Engineer: The target is an acylphosphatase from Alphaproteobacteria, and its sequence is MTHTLHLVIHGRVQGVGYRAWCADEAVSRGLSGFVRNRREGTVEAVISGPSEAVAAMLEACRSGPAHAHVERIEEALAEAPPAGTGFRVAATV
The starting binder, an 89-residue minibinder, is MSAVDRAVAAEFEAAGEDADRLAELIRRTLRDLARRAGGDPAARRFYQEVRYEAYHYYYQLVVNRFGSRREYDEFEDELDAELAELERQ

The two are predicted to dock like this:
């Protein structure tokens, strides 16, 4: 069963390698989607794949890489999976 | 730490507070590590950890010391795209 989540990740999450970490983690779990910085200081991610892998990825996102400090994650079901296959780091918006 | 790893660390320190030189050294280092890692999981993990540390190190210099958030964002955006393209090859 495929789930797609839209995440907005708050905290000390930019300038700590979070996007690169997120992409590496998503790929290792076989997930598709993207991650990007937003100029207001958050990290936005869309993760899509088997529901159990998406849930595990969400839990991993609460920790992130060593220098990250995640304060909260806003999550919502997305109505459509991201276009294409694989997982990418998108440009800052 | 291998002799290559030691030389890489020395090059980062040699850039001092020259942000342009540091950016160039980081790009070269990560490209080389990504190419050398290939499919070897341990080398891949090492490359990933060096990448996270390099981004944090550059952030400390460019954002915290020089106050230039835009330059950091452009650097990481461009380098992430470059490394992703390299990894598809």
């Amino acid at each position: 069963m495929t789930h797609t989540l839209h995440l907005v990740i708050h905290g000390r999450v930019q300038g700590v390698g979070y996007r690169a970490w997120c992409a590496d983690e998503a790929v290792s779990r076989g997930l598709s989607g993207f991650v990007r910085n937003r100029r207001e200081g958050t990290v936005e991610a869309v993760i899509s794949g088997p529901s159990e892998a998406v849930a595990a990825m969400l839990e991993a996102c609460r920790s992130g890489p060593a220098h990250a400090h995640v304060e909260r994650i806003e999550e919502a079901l997305a109505e459509a999976p991201p276009a294409g296959t694989g997982f990418r780091v998108a440009a800052t918006v | 730490m291998s002799a290559v790893d030691r030389a890489v660390a020395a090059e980062f320190e040699a850039a001092g507070e020259d942000a342009d030189r540091l950016a160039e050294l980081i790009r070269r280092t990560l490209r080389d590590l990504a190419r050398r890692a290939g499919g070897d999981p341990a080398a891949r993990r090492f490359y990933q950890e060096v990448r996270y540390e390099a981004y944090h190190y550059y952030y400390q210099l460019v954002v915290n010391r020089f106050g230039s958030r835009r330059e950091y964002d452009e650097f990481e955006d461009e380098l992430d795209a470059e490394l992703a393209e390299l990894e598809r090859q």
Every structure and every effect discussed here is computed: with no lab measurement behind any of it, each substitution is judged by how a structure prediction model scores the interface. The first mutant takes the starting design as the reference, meaning the best design so far, and combines Tyr55Phe, Arg69Tyr and Asp77Thr. What do those residues do beforehand?

Analyst: Tyr55 is on the binder's helix 3, against the target's Gly17 and Ala20. Arg69 and Asp77 are on helix 4, where Arg69 hydrogen-bonds to the target's Gln14 and Asp77 forms a salt bridge with the target's Arg19. With all three replaced, predicted affinity falls sharply, and the reference stays as it is. The model no longer settles on a trustworthy pose, so no new contacts can be read. One likely factor is that threonine has no charge to offer Arg19, but the three substitutions can't be separated here.

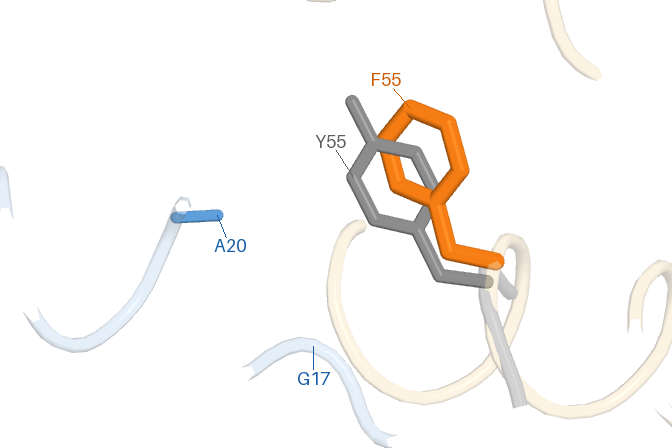
Close-up of Tyr55Phe, with the mutant laid onto the earlier design's pose: old side chain gray, new one orange, and the target's Gly17 and Ala20 blue. The close-ups each come from a single predicted structure, whose polar contacts are dashed; the discussion ignores those that don't recur across predictions.

Engineer: Now Arg69Gln on its own, still on the starting design. It keeps a polar side chain but drops the charge.

Analyst: Arg69 has the same role as before, a hydrogen bond from helix 4 to the target's Gln14. Predicted affinity falls, clearly though not as steeply as with the triple mutant, and the reference is unchanged. The pose is again too uncertain to show what Gln69 touches. Glutamine is shorter than arginine and neutral, so the probable reason is lost reach, lost charge or both.

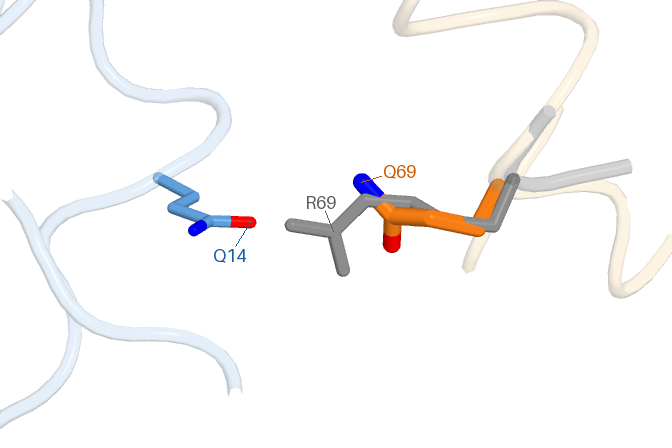
Close-up of Arg69Gln, with the target's Gln14 drawn.

Engineer: The next mutant joins Ala7Leu on helix 1, Ala34Leu on helix 2 and His56Tyr on helix 3.

Analyst: Neither alanine has a lasting contact with the target. His56 does: it hydrogen-bonds to the backbone of the target's Gly15 and lies against the target's His67. Predicted affinity rises sharply, so all three substitutions carry forward into a new reference. Tyr56 still rests on His67 and adds Val16, while the hydrogen bond to Gly15 is gone. The larger aromatic ring plausibly suits that patch. The two leucines remain clear of the target, and how much each of the three contributes is unresolved.

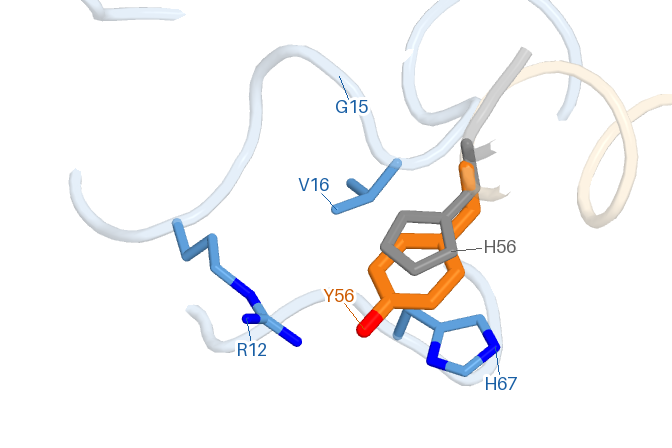
Close-up of His56Tyr, with the target's Arg12, Gly15, Val16 and His67 drawn.

Engineer: On that reference, Tyr55Asp and Glu74Arg go in together. One swaps a big aromatic residue for a small acid, and the other reverses a charge on helix 4.

Analyst: Tyr55 lies against the target's Gly17 and Ala20, and Glu74 has no steady contact with the target. Predicted affinity rises, and both substitutions are kept in the reference. Asp55 now sits against Gly15 and Gly17 and hydrogen-bonds to the backbone of Gly17. Arg74 still makes no steady contact. Other binder residues shift too: Tyr59 gains Gln14, Asp73 gains Thr92 and Asp77 gains Ala91, while Tyr52 loses Pro65, Tyr56 loses Val16 and Tyr72 loses Gly15. A short, polar side chain may fit the glycine-rich loop well, but this pair doesn't show which substitution helps.

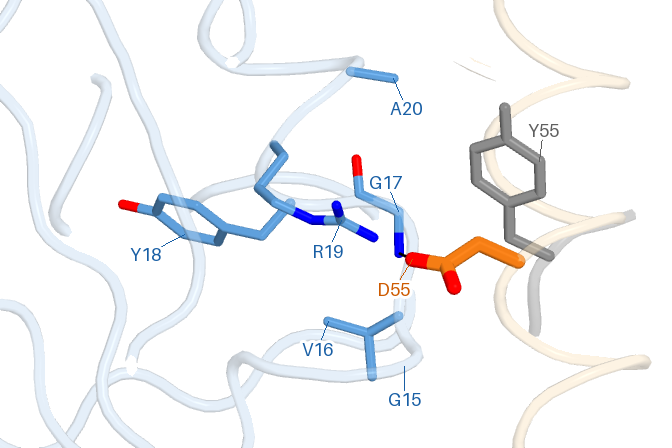
Close-up of Tyr55Asp, with the target's Gly15, Val16, Gly17, Tyr18, Arg19 and Ala20 drawn.

Engineer: Suppose position 55 goes back to tyrosine, as Asp55Tyr, alongside Glu53Thr and Leu61Phe.

Analyst: All three are on helix 3. Glu53 hydrogen-bonds to the target's His67, Asp55 has the Gly15 and Gly17 contacts just described, and Leu61 has no steady contact. Predicted affinity hardly moves, so the substitutions are not adopted. Thr53 makes only a faint contact with His67, Tyr55 keeps Gly17 alone, and Phe61 stays off the target. Elsewhere, the binder's Asp5 picks up a hydrogen bond to His67, Tyr52 regains Pro65 and Tyr56 regains Val16, while Arg51 loses Ala20, Tyr59 loses Gln14 and Asp73 loses Thr92. The likeliest reading is that these gains and losses roughly cancel.

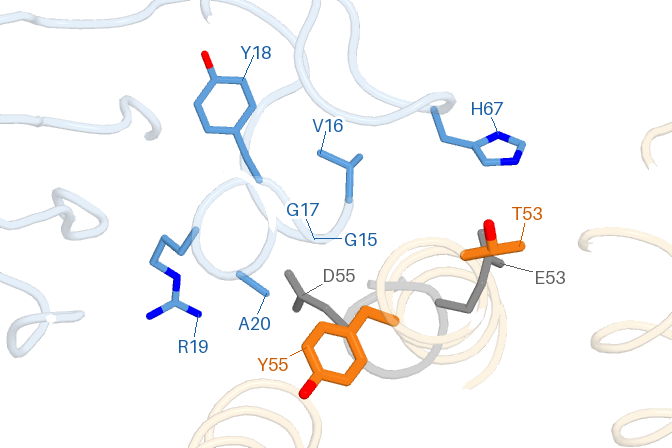
Close-up of Asp55Tyr and Glu53Thr, with the target's Gly15, Val16, Gly17, Tyr18, Arg19, Ala20 and His67 drawn.

Engineer: Next is a double mutant on helix 3, Tyr52Glu with Asp55Gly.

Analyst: Tyr52 lies on the target's Ala20 and Trp21 and hydrogen-bonds to the target's Asp24. Asp55 holds the loop at Gly15 and Gly17. Predicted affinity falls sharply and the reference stands. There is no dependable pose from which to read new contacts. Glu52 would bring a negative charge towards the acidic Asp24, a plausible source of repulsion, although losing the Asp55 side chain could matter as well.

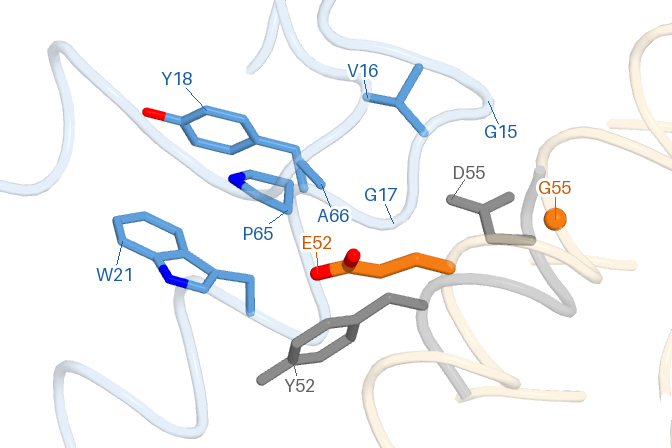
Close-up of Tyr52Glu and Asp55Gly, with the target's Gly15, Val16, Gly17, Tyr18, Trp21, Pro65 and Ala66 drawn.

Engineer: Asp77Gln is a single substitution. It stays polar but loses the acid.

Analyst: In the current reference, Asp77 on helix 4 rests against the target's Ala91 and hydrogen-bonds to the target's Thr92. Predicted affinity falls sharply, and aspartate stays in the reference. The model gives no reliable placement for Gln77. Glutamine can still hydrogen-bond, so the more likely problem is its missing negative charge or its extra length.

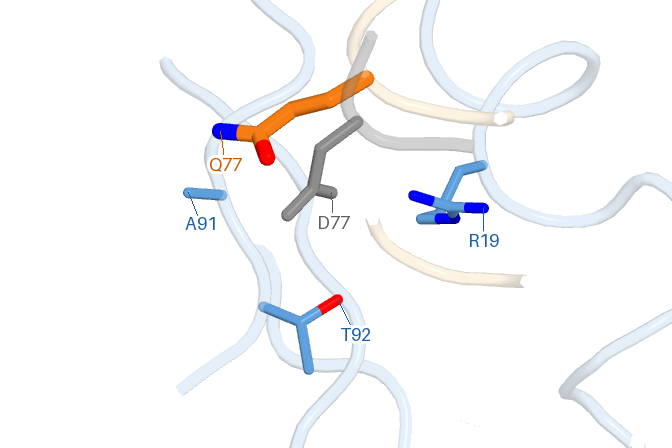
Close-up of Asp77Gln, with the target's Arg19, Ala91 and Thr92 drawn.

Engineer: Tyr56Gln tests the tyrosine that came in with the two leucines.

Analyst: Tyr56 lies against the target's His67. Predicted affinity falls sharply, so the tyrosine remains. Gln56 has no clear position in the model. Glutamine lacks an aromatic ring, which is probably what His67 loses as a partner. Because this mutant changes nothing else, it shows that the model depends on Tyr56 in this design.

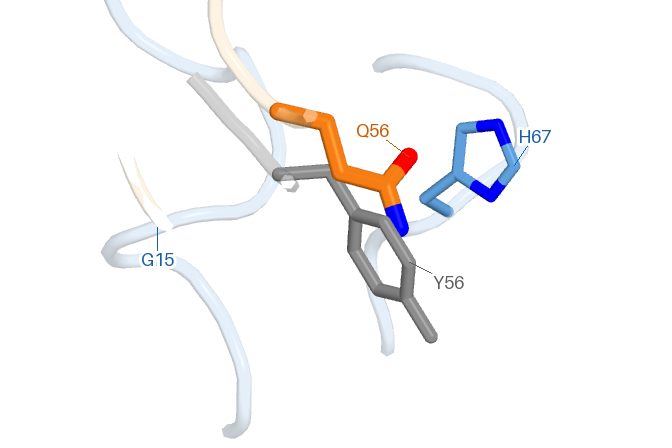
Close-up of Tyr56Gln, with the target's Gly15 and His67 drawn.

Engineer: Then Tyr72Arg, on helix 4. Does that tyrosine do much?

Analyst: On paper, not a lot: it makes only slight contact with the target's Gly15, Arg19 and Asn37. Predicted affinity nevertheless falls sharply, and the reference keeps Tyr72. The docked arrangement becomes unreliable, leaving no contacts to describe for Arg72. A likely reason is charge, since the substitution puts a second arginine close to the target's Arg19.

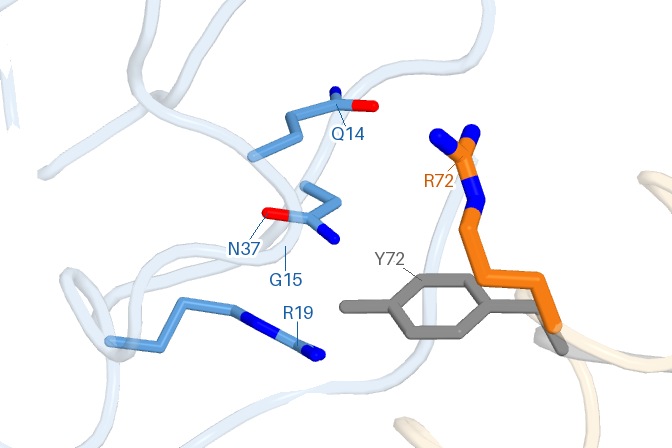
Close-up of Tyr72Arg, with the target's Gln14, Gly15, Arg19 and Asn37 drawn.

Engineer: Back to helix 3, with Arg51Trp and Tyr59Phe in one mutant.

Analyst: Arg51 lies along the target's Ala20, and Tyr59 covers the target's Gln14 and Gly15. Predicted affinity falls sharply, and neither substitution is taken up. Again the pose can't be trusted, so the new contacts are unknown. Tryptophan is bulky and uncharged where arginine is flexible and positive, which may be the trouble, but this pair alone can't assign the loss.

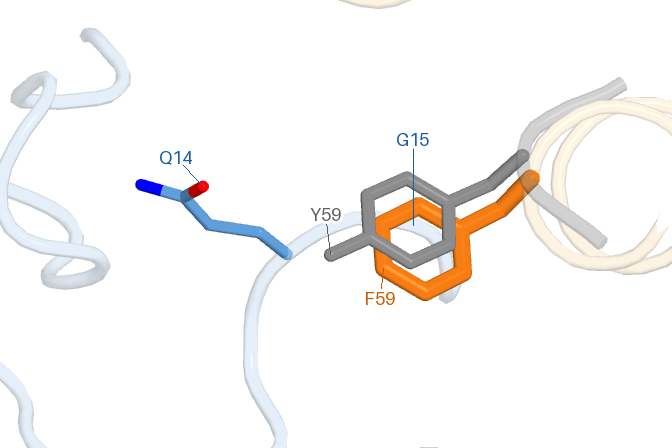
Close-up of Tyr59Phe, with the target's Gln14 and Gly15 drawn.

Engineer: The following mutant has three substitutions: Arg45His on helix 3, with Asp73Ser and Asp77Leu on helix 4.

Analyst: Arg45 has no steady contact. Asp73 rests on the target's Thr92, and Asp77 has its contacts with Ala91 and Thr92. Predicted affinity falls sharply, and the reference is unaltered. No confident interface remains to inspect. The mutant removes two acids from a helix that faces the target's Arg19 and Arg39, so lost charge is a reasonable suspect, with the shares of the three substitutions unknown.

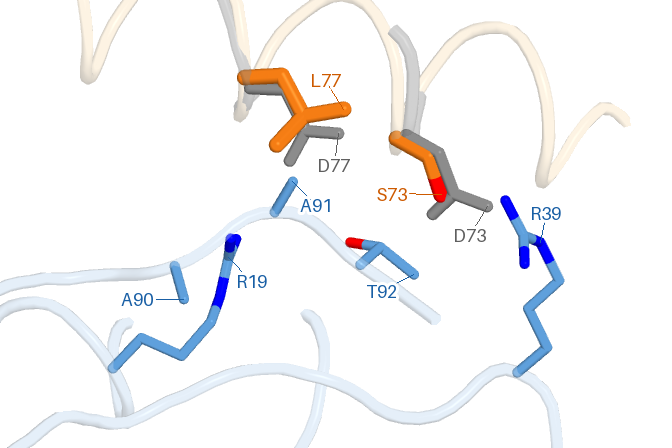
Close-up of Asp77Leu and Asp73Ser, with the mutant laid onto the earlier design's pose and the target's Arg19, Arg39, Ala90, Ala91 and Thr92 drawn.

Engineer: Glu76Met also removes an acid from helix 4, this time alone.

Analyst: Glu76 forms a salt bridge with the target's Arg19. Predicted affinity rises, and methionine carries forward into the reference. Met76 only grazes Arg19, while the binder's Asp55 gains a salt bridge with that same arginine. The contacts suggest that Asp55 takes over the charge pairing, though they don't fully explain why the exchange comes out ahead.

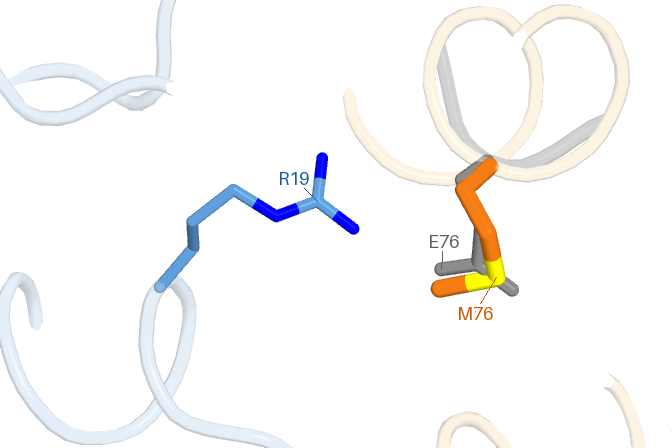
Close-up of Glu76Met, with the target's Arg19 drawn.

Engineer: With Met76 in place, position 69 comes up again as Arg69Asp.

Analyst: Arg69 is still hydrogen-bonded to the target's Gln14. Predicted affinity falls sharply, and arginine stays. Asp69 finds no steady contact, and the binder shifts on the target. Aspartate is much shorter and carries the opposite charge, so it probably can't replace arginine's reach or its positive character.

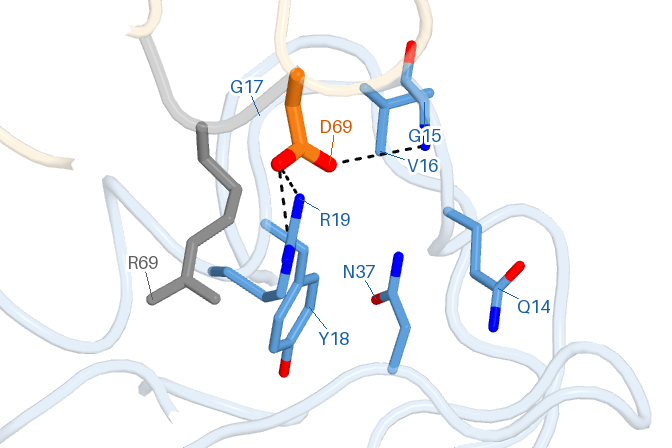
Close-up of Arg69Asp, with the old binder laid onto the new pose and the target's Gln14, Gly15, Val16, Gly17, Tyr18, Arg19 and Asn37 drawn.

Engineer: And Tyr59Phe by itself, which removes just the hydroxyl?

Analyst: Tyr59 covers the target's Gln14 and Gly15. Predicted affinity stays about level, so the reference keeps its tyrosine. Phe59 covers the same two residues, which suggests that the ring matters more here than the hydroxyl. It also points towards Arg51Trp as the damaging half of the earlier pair, with the caution that the pair was tried before Met76 arrived.

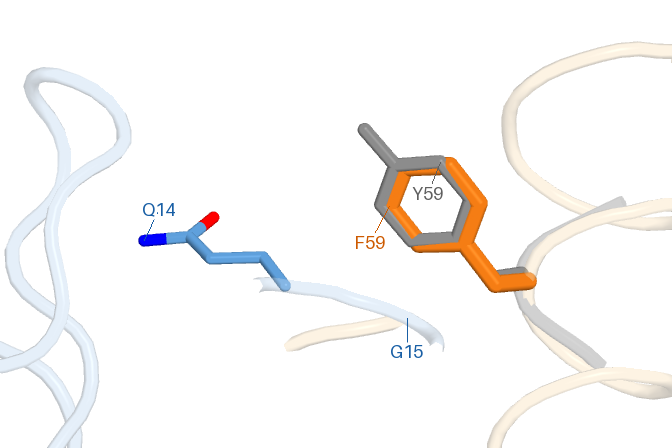
Close-up of Tyr59Phe on its own, with the target's Gln14 and Gly15 drawn.

Engineer: Two neighbours on helix 3 change next, Arg51Phe and Tyr52Met.

Analyst: Arg51 lies on the target's Ala20. Tyr52 rests on Ala20 and Trp21 and hydrogen-bonds to Asp24. Predicted affinity falls sharply, and both original residues remain. The model offers no credible pose for the new side chains. Methionine can't supply the tyrosine's hydroxyl for Asp24, and phenylalanine drops the positive charge at 51. Either could contribute.

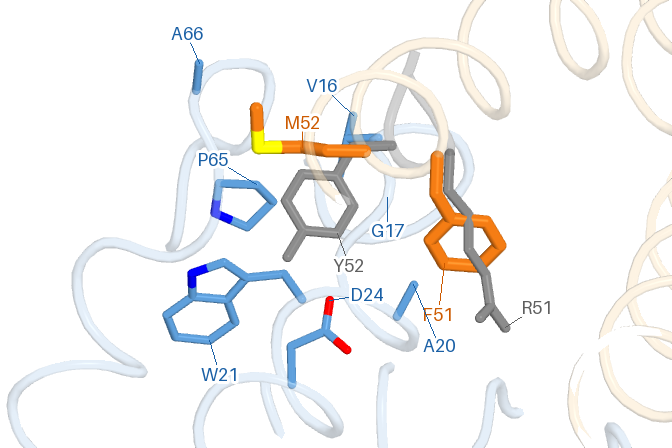
Close-up of Tyr52Met and Arg51Phe, with the mutant laid onto the earlier design's pose and the target's Val16, Gly17, Ala20, Trp21, Asp24, Pro65 and Ala66 drawn.

Engineer: Glu53Leu is paired with Tyr59Phe. What is at stake at 53?

Analyst: Glu53 hydrogen-bonds to the target's His67, and Tyr59 has its usual place over Gln14 and Gly15. Predicted affinity falls sharply, and the reference is retained. Phe59 keeps both contacts, but Leu53 has none that lasts. Since Tyr59Phe alone is neutral in this same reference, the loss most likely comes from Glu53Leu, which puts a greasy side chain where a polar one meets His67.

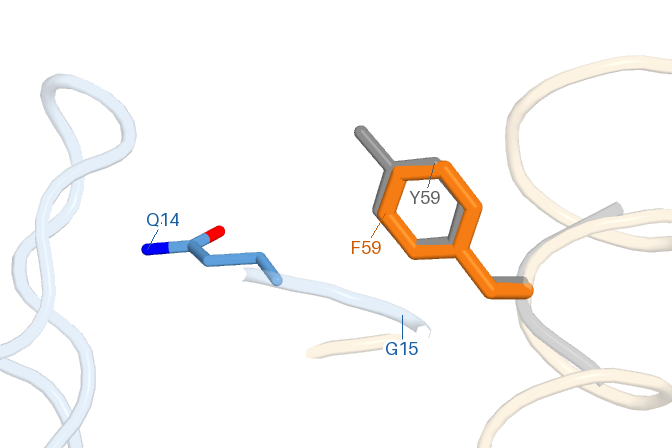
Close-up of Tyr59Phe in the mutant that also has Glu53Leu, with the target's Gln14 and Gly15 drawn.

Engineer: Asp55Trp and Asp73Val replace two acids at once.

Analyst: Asp55 touches the target's Gly15 and Gly17, hydrogen-bonds to the backbone of Gly17 and pairs with Arg19. Asp73 forms a salt bridge with the target's Arg39 and rests on Thr92. Predicted affinity falls sharply, and both aspartates stay. The new side chains can't be placed with any certainty. Neither tryptophan nor valine can pair with an arginine, which is the simplest explanation, though not one that divides the blame.

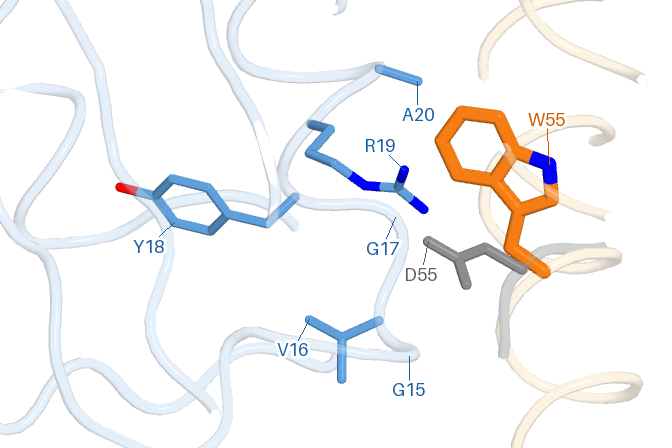
Close-up of Asp55Trp, with the mutant laid onto the earlier design's pose and the target's Gly15, Val16, Gly17, Tyr18, Arg19 and Ala20 drawn.

Engineer: Tyr52Glu returns, now with Tyr56Thr and Met76Trp.

Analyst: Tyr52 contacts the target's Ala20, Trp21 and Asp24, Tyr56 lies on His67, and Met76 just brushes Arg19. Predicted affinity falls sharply, and the reference holds. No trustworthy pose emerges. Two aromatic contacts on helix 3 disappear together, and Glu52 again brings negative charge near Asp24. Either may explain the drop, and the effect of Trp76 can't be isolated.

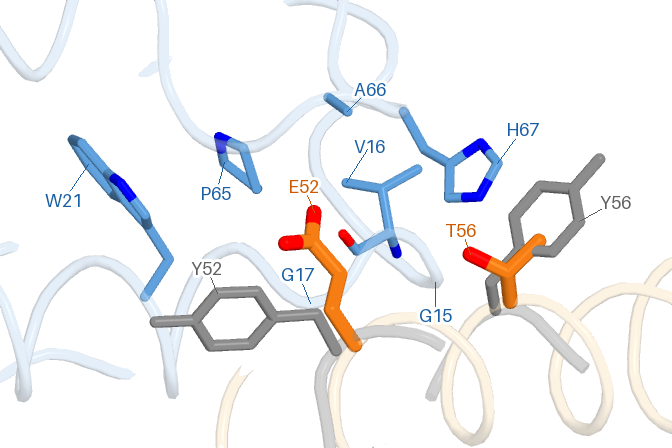
Close-up of Tyr52Glu and Tyr56Thr, with the mutant laid onto the earlier design's pose and the target's Gly15, Val16, Gly17, Trp21, Pro65, Ala66 and His67 drawn.

Engineer: Which design stands at the end?

Analyst: The Glu76Met mutant, which also carries Ala7Leu, Ala34Leu, His56Tyr, Tyr55Asp and Glu74Arg. Its predicted affinity is far above that of the starting design, and the model is confident in its interface. Its sequence is MSAVDRLVAAEFEAAGEDADRLAELIRRTLRDLLRRAGGDPAARRFYQEVRYEADYYYYQLVVNRFGSRREYDRFMDELDAELAELERQ

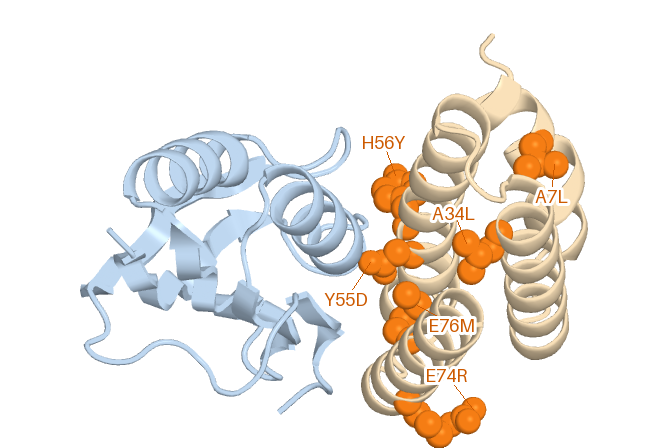
The whole final complex, with the target pale blue, the binder pale orange, and the side chains that differ from the start shown as orange spheres.

Engineer: So what does this target want from a binder?

Analyst: The predictions favor two neighbouring helices with different jobs. Helix 3 supplies most of the aromatic surface. Tyr56 against the target's His67 has the firmest support, because glutamine alone is costly there. Position 59 needs a ring over Gln14 and Gly15, and tyrosine and phenylalanine serve about equally. Tyr52, at Ala20, Trp21 and Asp24, looks important, but it only ever changes alongside other residues. The same doubt covers Arg51, where both bulky aromatic replacements come with large losses.

Helix 4 supplies charge. Arg69 should stay long and positive to reach Gln14, since both single replacements lower predicted affinity. Asp77 should stay a short acid near Arg19 and Thr92. Asp73, which pairs with Arg39, probably should too, though it is never tested alone. Tyr72 shouldn't become arginine beside Arg19. Not every acid is needed, however: methionine at 76 is predicted to beat glutamate.

Two helix 3 positions call for more care. Aspartate at 55 suits the glycine loop and Arg19 in the final model, yet a mutant with tyrosine there scores about level, so the preference is tentative. At 53, a polar residue facing His67 seems wise. Leucine probably hurts, while threonine is tolerated in a mutant where Asp5 also reaches that histidine.

What the predictions disfavor, then, is negative charge near Asp24, added positive charge near Arg19, and the loss of aromatic rings over His67.